Reading an antibody interface with a DUF285 protein

A loop phenylalanine, surrounded by largely hydrophobic neighbours, marks this site on the DUF285 domain-containing protein from Phocaeicola. Every structure and binding effect here, however plausible, is computed rather than measured.

Target sequence: MSKLYKPGSLKELRELVNNETVCLGDIDTSLITDMSWLFCDSKRTDFDGLETWDTSHVTTMERMFLRAKYFNHPIGNWDVSSVTNMECIFCGCSNFISR

Starting antibody Fv: VH: QVQLQQSGPGLVKPSGTLSLTCAVSGASITDFLGWSWVRQSPGRGLEWIGGINLLRYATYSPSLKSRVTMSVDQPKNQFSLHLTSVTAADTAVYYCARGDGLFDYWGQGTLVTVSS VL: DIQLTQSPSSLSVSVGDRVTITCRASQAIDDDLAWYQQKPGKAPKLLLYAVDDLQSGVPSRFSGSGSGTDFTLTISSLQPEDFATYYCQHYYYYTFFGGGTKVEIK

In silico complex, binder last:
């Protein structure tokens, strides 16, 4: 079974995540090597499906959730073995309690 | 209810290693953005030492970076602090806390004295 | 590095008083400013974040304001349980705390 979207670049991926009609779980991220700033200043309150993303080829997550004030989602099982830069990934996140 | 329980020795010899562990109950350590250590002394007040996020990436205070490491033991639901080459200046109450920047739950505190 | 200077370092006040505590940053910061309360022998407790957002369970008599380099914690009518030391915090990438303000009974 394939997901609905398979972006080939950070730009395409960002357009998808900024489209409120797109479910994050429908995005195949296997081609993405750069996720820096992806959810910067995001006002999203629902990140369902984000836990399913393939991060195994990602090399940078620098400021990926910078000022994503409502981000609190279980991504602890992501494969970050290729990531070499995670600077300030959650800077400005102010969420405290998991739903 | 989330609770943080600290353990570790309260007396460390100069040039030794300070080691503390924080056990988390009421939540999985992987269910929150990060886990941090803060210390408090009369001379320096509250001082952030560093934290480790849910992806196991650690960020350390620039002033302590060369001497500090942090780790997560996920099966035991614990995270730990190691501070090497300690001196009397490292005498402080050490707190673990839940958070990556903002700290909403704190451990009970452990006074660690560096003395011969 | 951001340095936070709190003033005053201590206050002697009575129950019912309006209490104002200031925090000055060494350079302009955005809204990454928090306030903590600490009672003797206890860990700090988060009161406010993002300058003026109240943490869950914190009474509405606590409020925050400010921008740029100057920030304020206000207790509109001091209660007996509010005698404590208060700390400001900047929590961007590296975290820095102010020196504290002790609020004591007059």
């Amino acid at each position: 079974m394939s997901k609905l979207y398979k972006p080939g670049s950070l730009k395409e991926l960002r357009e998808l995540v900024n489209n409120e009609t797109v479910c994050l779980g429908d995005i195949d991220t296997s081609l993405i090597t750069d996720m820096s700033w992806l959810f910067c200043d995001s006002k999203r309150t629902d990140f369902d499906g984000l836990e399913t993303w393939d991060t195994s080829h990602v090399t940078t997550m620098e400021r990926m959730f910078l000022r994503a004030k409502y981000f609190n989602h279980p991504i602890g099982n992501w494969d970050v073995s290729s990531v070499t830069n995670m600077e300030c990934i959650f800077c400005g996140c102010s969420n405290f309690i998991s739903r | 209810q989330v609770q943080l329980q600290q353990s570790g020795p309260g007396l460390v010899k100069p040039s030794g290693t300070l080691s503390l562990t924080c056990a988390v109950s009421g939540a999985s350590i992987t269910d929150f953005l990060g886990w941090s250590w803060v210390r408090q002394s009369p001379g320096r007040g509250l001082e952030w030492i560093g934290g480790i996020n849910l992806l196991r990436y650690a960020t350390y205070s620039p002033s302590l970076k060369s001497r500090v490491t942090m780790s997560v033991d996920q099966p035991k639901n614990q995270f730990s602090l190691h501070l090497t080459s300690v001196t009397a200046a490292d005498t402080a109450v050490y707190y673990c806390a839940r958070g990556d920047g903002l700290f909403d739950y704190w451990g009970q505190g452990t006074l660690v004295t560096v003395s011969s | 590095d951001i340095q936070l200077t709190q003033s005053p370092s201590s206050l002697s006040v009575s129950v019912g008083d309006r209490v104002t505590i200031t925090c000055r940053a060494s350079q302009a910061i955005d809204d990454d400013l928090a306030w903590y309360q600490q009672k003797p022998g206890k860990a700090p407790k988060l009161l406010l974040y993002a300058v003026d957002d109240l943490q869950s369970g914190v009474p509405s008599r606590f409020s925050g304001s400010g921008s740029g380099t100057d920030f304020t914690l206000t207790i509109s009518s001091l209660q007996p349980e509010d005698f404590a030391t208060y700390y400001c915090q900047h929590y961007y990438y590296y975290t820095f705390f102010g020196g504290g303000t002790k609020v004591e009974i007059k």

H: and L: mark the antibody's heavy and light chains, each numbered sequentially, and target residues have no prefix. Each design is made from the parent, the best design so far, and only an improvement is carried forward.

Design 1. H:N53 touches F90, H:Y57 touches M86, and L:Y93 lies against E87, C88 and C91. Do H:N53A, H:Y57L and L:Y93F affect binding?

Prediction: They seem to, and binding weakens greatly. The antibody shifts, H:A53 loses F90 and L:F93 moves to R63, while H:L57 keeps M86. The lost polar groups may help position the loops.

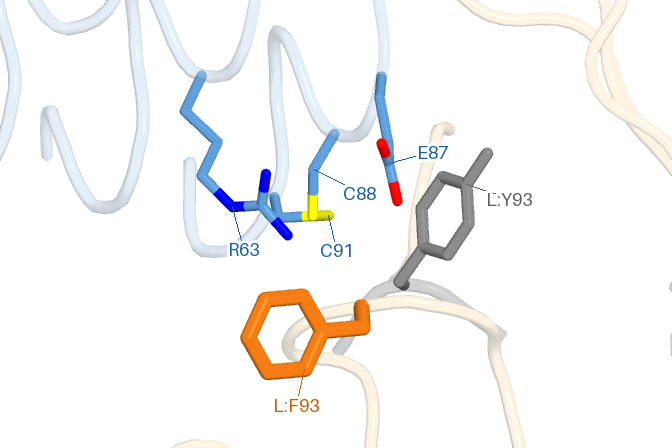
L:Y93F near R63, E87, C88 and C91, with the old side chain gray, the new one orange and target residues blue. Throughout, dashed lines are the polar contacts of just the one model drawn; the text follows the consensus of the predictions, so the two can differ.

Design 2. H:N53 meets F90, H:L55 nestles among I75, W78, V80 and M86, H:L102 meets S94, and L:Y94 has no steady partner. How do H:N53L, H:L55G, H:L102P and L:Y94G affect recognition?

Prediction: Recognition suffers badly. In a shifted pose, H:L53 meets M86, H:P102 meets I97 and L:G94 grazes C88. H:G55 loses the whole hydrophobic patch, a likely cost of having no side chain.

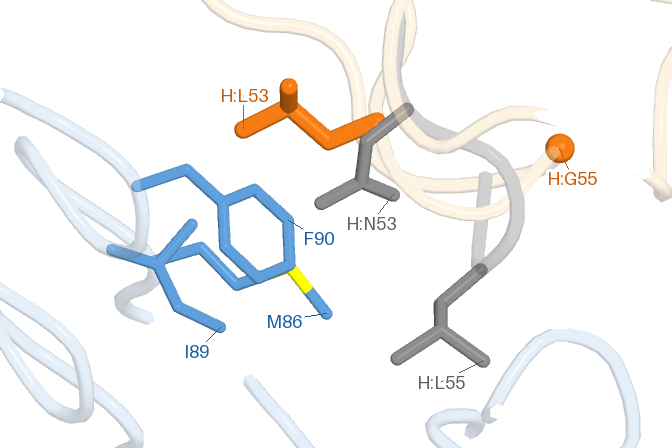
H:L55G and H:N53L with M86, I89 and F90, the old binder laid onto the new pose.

Design 3. H:L33 rests on F71 and F90, while H:F103, L:D30 and L:T95 make no steady target contact. What do H:L33A, H:F103V, L:D30R and L:T95S do to binding?

Prediction: They strengthen it, and this becomes the parent. The pose shifts, H:A33 meets F96, and L:D32 gains a hydrogen bond to S94. L:R30 lies against R67. Arginines can stack despite their like charges, which may contribute, but no substitution is tested alone.

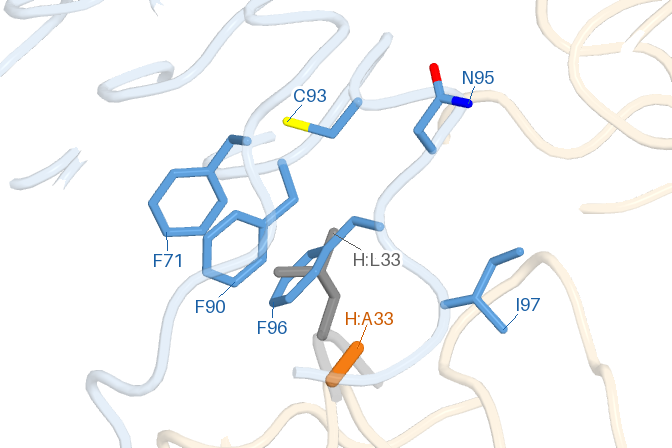
H:L33A with F71, F90 and F96.

Design 4. H:L54 touches I75, G76, F90 and F96; H:Y57 touches M86; L:Y49 touches N95 and I97; and L:Y92 touches L66, C91 and G92. Do H:L54K, H:Y57H, L:Y49V and L:Y92I help, hurt or prove neutral?

Prediction: They hurt greatly. As the pose shifts, H:K54 hydrogen-bonds to the backbone of target H73, H:H57 keeps M86, L:I92 keeps L66 and C91, and L:V49 loses contact. Less aromatic surface and a charge beside hydrophobic residues may outweigh the new bond.

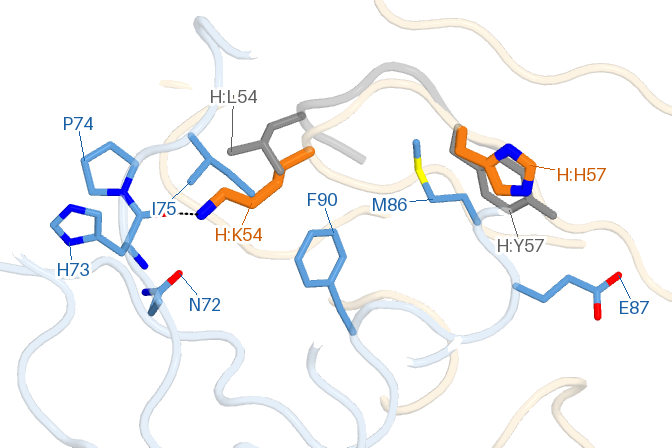
H:L54K and H:Y57H with target H73, I75, M86 and F90.

Design 5. H:D31 makes a salt bridge and a backbone hydrogen bond with R99, H:A33 touches F96, and L:Y93 touches E87, C88 and C91. Do H:D31S, H:A33L and L:Y93L damage the interface?

Prediction: No, they likely benefit binding, and this becomes the parent. In a shifted pose, H:S31 only grazes N72, L:L93 keeps E87 and C88, and L:Y92 gains a hydrogen bond to R63. The restored H:L33 reaches F71, F90 and C93, and this hydrophobic burial may help repay the lost salt bridge.

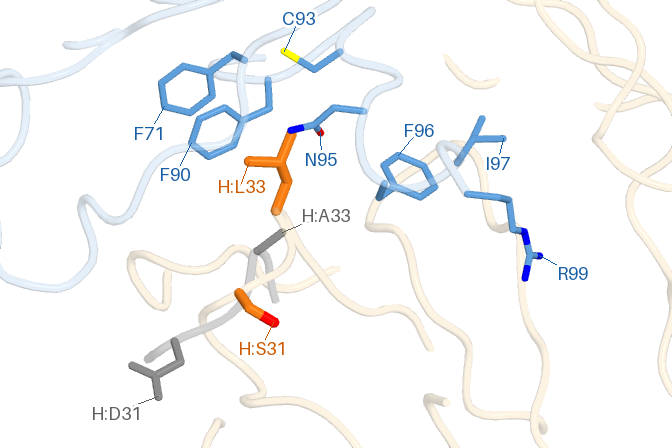
H:A33L and H:D31S with F71, F90, C93, F96 and R99.

Design 6. H:L33 and H:L54 share F90, L:Y92 bonds to R63 and covers L66, C88 and C91, and L:L93 meets E87 and C88. Do H:L33P, H:L54M, L:Y92P and L:L93M affect binding?

Prediction: Apparently so, as binding weakens sharply. H:P33 and H:M54 keep F90 and L:M93 keeps E87, but L:P92 only brushes R63 and C88. Proline supplies neither tyrosine's broad ring nor its hydroxyl, and may strain both loops.

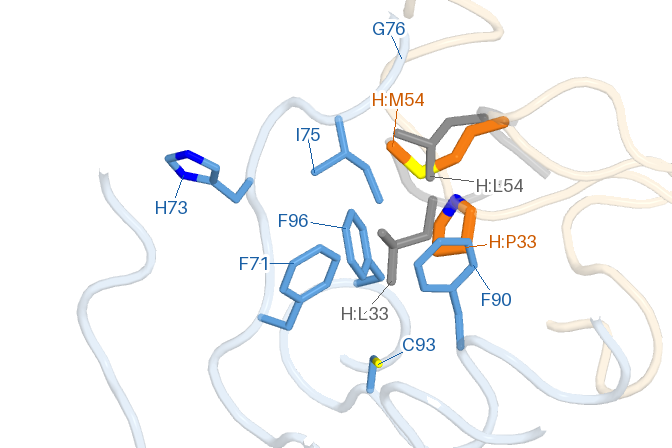
H:L33P and H:L54M with F71, F90, C93 and F96.

Design 7. H:L33 touches F71, F90 and C93, H:L55 occupies the W78 patch, H:D104 meets I97, and L:Y92 bonds to R63. What happens to recognition with H:L33I, H:L55Y, H:D104K and L:Y92K?

Prediction: Recognition suffers. The antibody binds in a different pose, with H:I33 against I75, G76 and V80, H:Y55 on M86 and F90, H:K104 on N77, and L:K92 salt-bridged to D48. The added bulk and charges may be incompatible with the parent's arrangement.

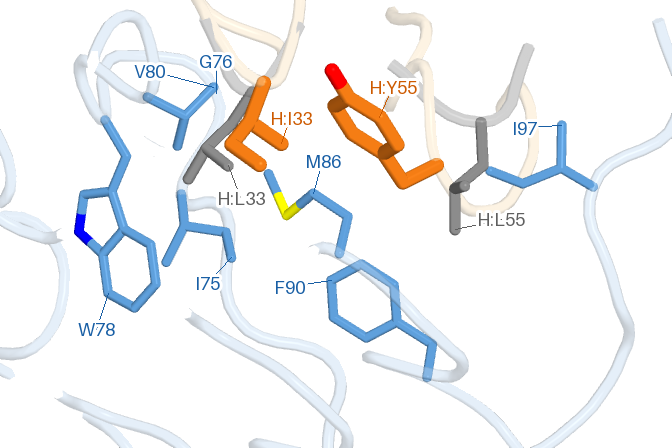
H:L33I and H:L55Y with I75, W78, M86 and F90, the old binder laid onto the new pose.

Design 8. H:L33 sits against F71, F90 and C93, H:Y57 against M86, and L:R30 against R67. What do H:L33Q, H:Y57A and L:R30H do to binding?

Prediction: They weaken it greatly. H:Q33 touches F96 instead, H:A57 still meets M86, and L:H30 hardly reaches R67. A polar amide among phenylalanines and a much smaller cover for M86 are plausible costs.

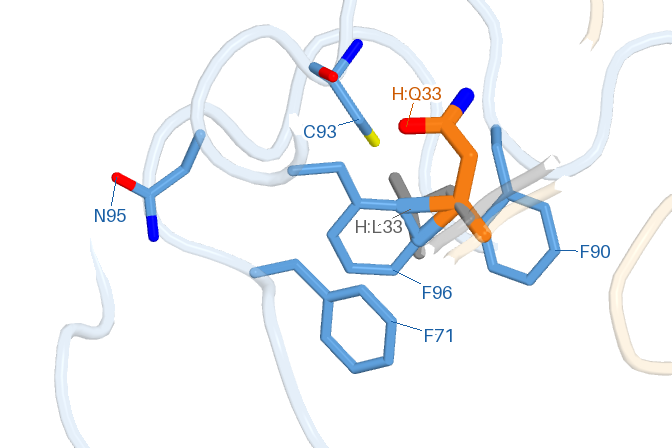
H:L33Q with F71, F90, C93 and F96.

Design 9. H:N53 touches F90, H:L55 fills the W78 patch, and H:R98 grazes F96. Are H:N53I, H:L55F and H:R98D helpful, harmful or neutral?

Prediction: Very harmful. All the new residues keep their predecessors' partners, so their own contacts do not explain the result. Elsewhere, H:L54 loses F90 and H:D104 loses I97, hinting at disturbed loops.

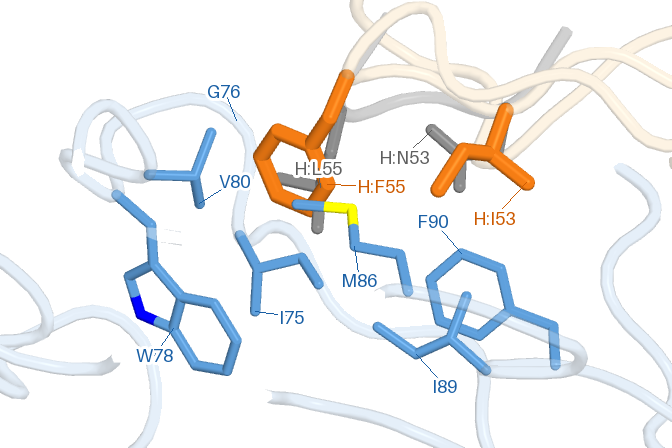
H:L55F and H:N53I with I75, W78, V80, M86 and F90.

Design 10. H:N53 meets F90, H:L55 the W78 patch, H:L102 meets I97, and L:R30 meets R67. Do H:N53L, H:L55V, H:L102A and L:R30D damage the interface?

Prediction: Yes, binding likely suffers severely. The pose shifts and H:L53 keeps F90, but H:V55 and L:D30 lose steady contact and H:A102 only skims I97. The shorter side chains probably lack reach, even aspartate, whose charge should suit R67.

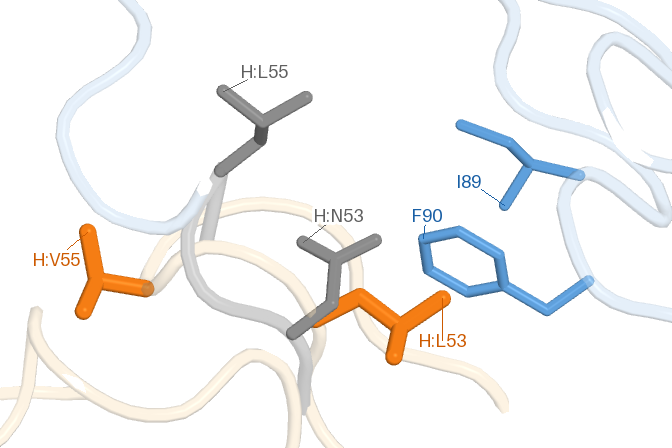
H:L55V and H:N53L with I89 and F90, the old binder laid onto the new pose.

Design 11. H:N53 contacts F90, L:Y49 now has no steady partner, and L:L93 contacts E87 and C88. Do H:N53R, L:Y49L and L:L93I alter binding?

Prediction: They seem to, leaving it far weaker. No reliable pose emerges, so contacts cannot explain the loss.

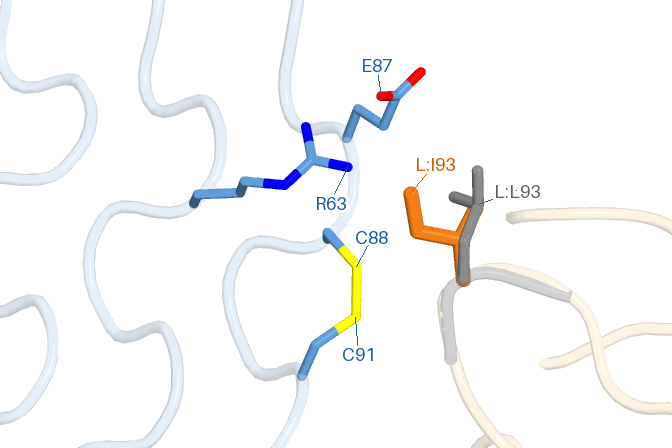
L:L93I with R63, E87, C88 and C91, the variant laid onto the parent's pose.

Design 12. L:R30 touches R67, L:Y92 engages R63, L66, C88 and C91, and L:L93 touches E87 and C88. How do L:R30Q, L:Y92E and L:L93Y affect recognition?

Prediction: Recognition declines. L:Y93 keeps both partners, but L:Q30 loses R67 and L:E92 only grazes C88 and C91. Glutamate probably suits this nonpolar surface less well than an aromatic ring.

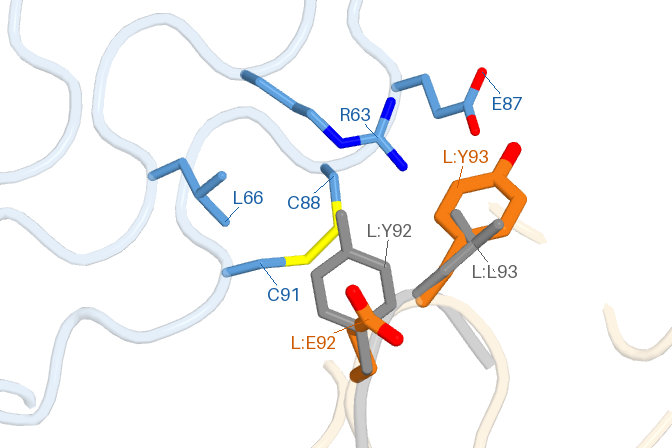
L:L93Y and L:Y92E with R63, L66, E87, C88 and C91.

Design 13. H:L33 meets F71, F90 and C93, H:Y57 meets M86, H:L102 meets I97, and L:Y49 lacks a steady partner. What do H:L33I, H:Y57I, H:L102R and L:Y49V do to binding?

Prediction: They weaken it substantially. H:I33 trades F71 for N95, H:I57 keeps M86, and L:V49 stays unengaged. H:R102 leaves I97 for S94, F96 and a hydrogen bond to the C93 backbone. That bond may not repay the lost hydrophobic contacts.

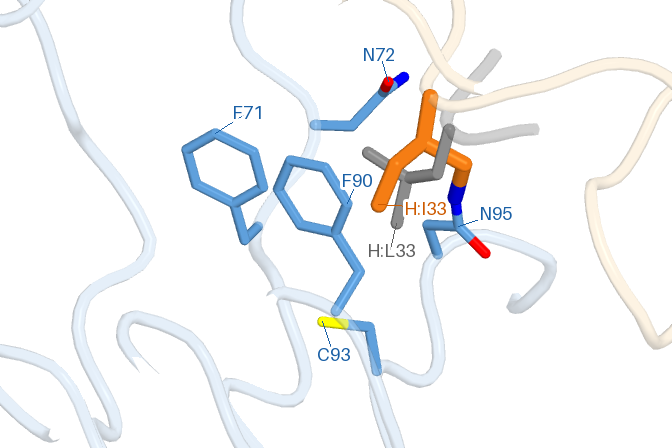
H:L33I with F71, F90, C93 and N95.

Design 14. H:R98 grazes F96, while H:L102 and H:D104 lean on I97. Do H:R98K, H:L102D and H:D104S help, hurt or change nothing?

Prediction: They hurt badly. The pose shifts, H:D102 hydrogen-bonds to S94, H:S104 brushes S94, and H:K98 only skims I97. The more polar CDR-H3 loop probably covers I97 poorly.

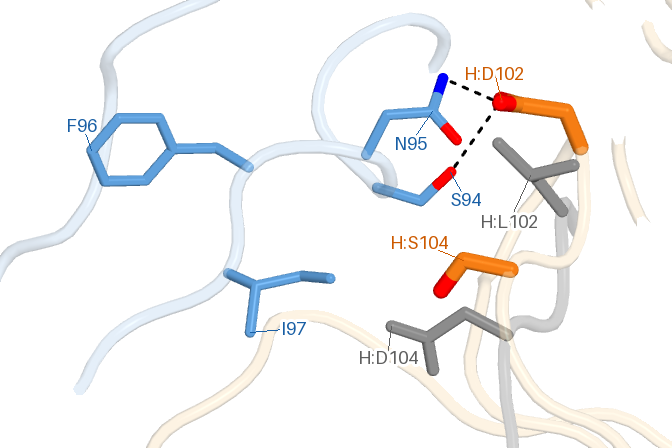
H:L102D and H:D104S with S94, N95, F96 and I97.

Design 15. H:L33 touches F71, F90 and C93, H:L54 touches F90, and H:L55 occupies the W78 patch. Do H:L33H, H:L54I and H:L55V damage the interface?

Prediction: Yes, binding likely suffers greatly. H:H33 loses F71 but gains a backbone hydrogen bond with N72, H:I54 adds P74, I75 and G76, and H:V55 keeps the patch. These contacts do not readily explain so large a loss, though leucine's shape may fit better.

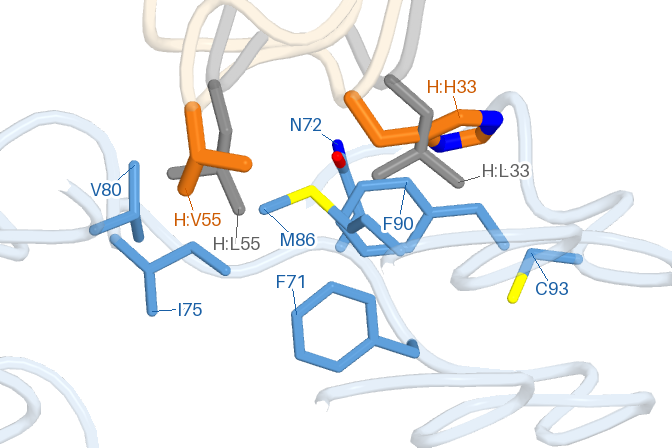
H:L55V and H:L33H with F71, N72, I75, V80, M86 and F90.

Design 5 is the best overall, with a confidently modelled interface and better predicted binding than the start. It carries H:D31S, H:F103V, L:D30R, L:Y93L and L:T95S.

Final sequence: VH: QVQLQQSGPGLVKPSGTLSLTCAVSGASITSFLGWSWVRQSPGRGLEWIGGINLLRYATYSPSLKSRVTMSVDQPKNQFSLHLTSVTAADTAVYYCARGDGLVDYWGQGTLVTVSS VL: DIQLTQSPSSLSVSVGDRVTITCRASQAIRDDLAWYQQKPGKAPKLLLYAVDDLQSGVPSRFSGSGSGTDFTLTISSLQPEDFATYYCQHYYLYSFFGGGTKVEIK

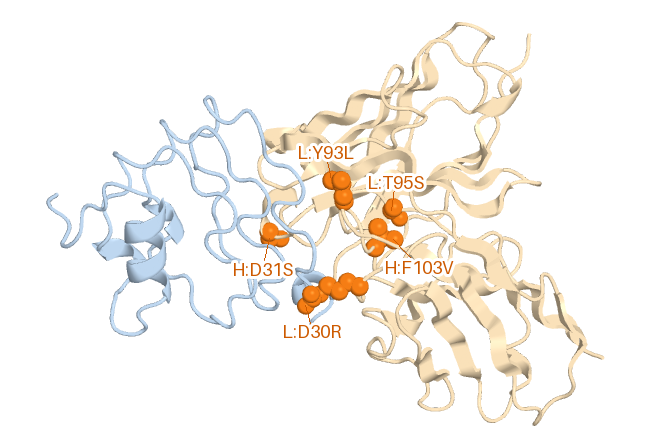
The final complex, target pale blue and binder pale orange, with side chains that differ from the start as orange spheres.

Because substitutions always come in groups, preferences at single positions are inferences. The predictions favor a hydrophobic heavy-chain core: H:L33 and H:L54 around F90, H:L55 among I75, W78, V80 and M86, H:Y57 on M86, and H:L102 on I97. They also favor keeping the small polar H:N53 beside F90. H:F32 covers F96 but is never varied. On the light chain, they favor L:Y92 for its ring and its bond to R63, L:L93 beside E87 and C88, and the long L:R30 against R67.

The predictions disfavor resizing H:L55, replacing either interface tyrosine, or putting prolines or polar side chains in place of the core leucines, although alanine at H:33 appears in one improvement. A new hydrogen bond or salt bridge is no guarantee of better predicted binding when hydrophobic fit is lost.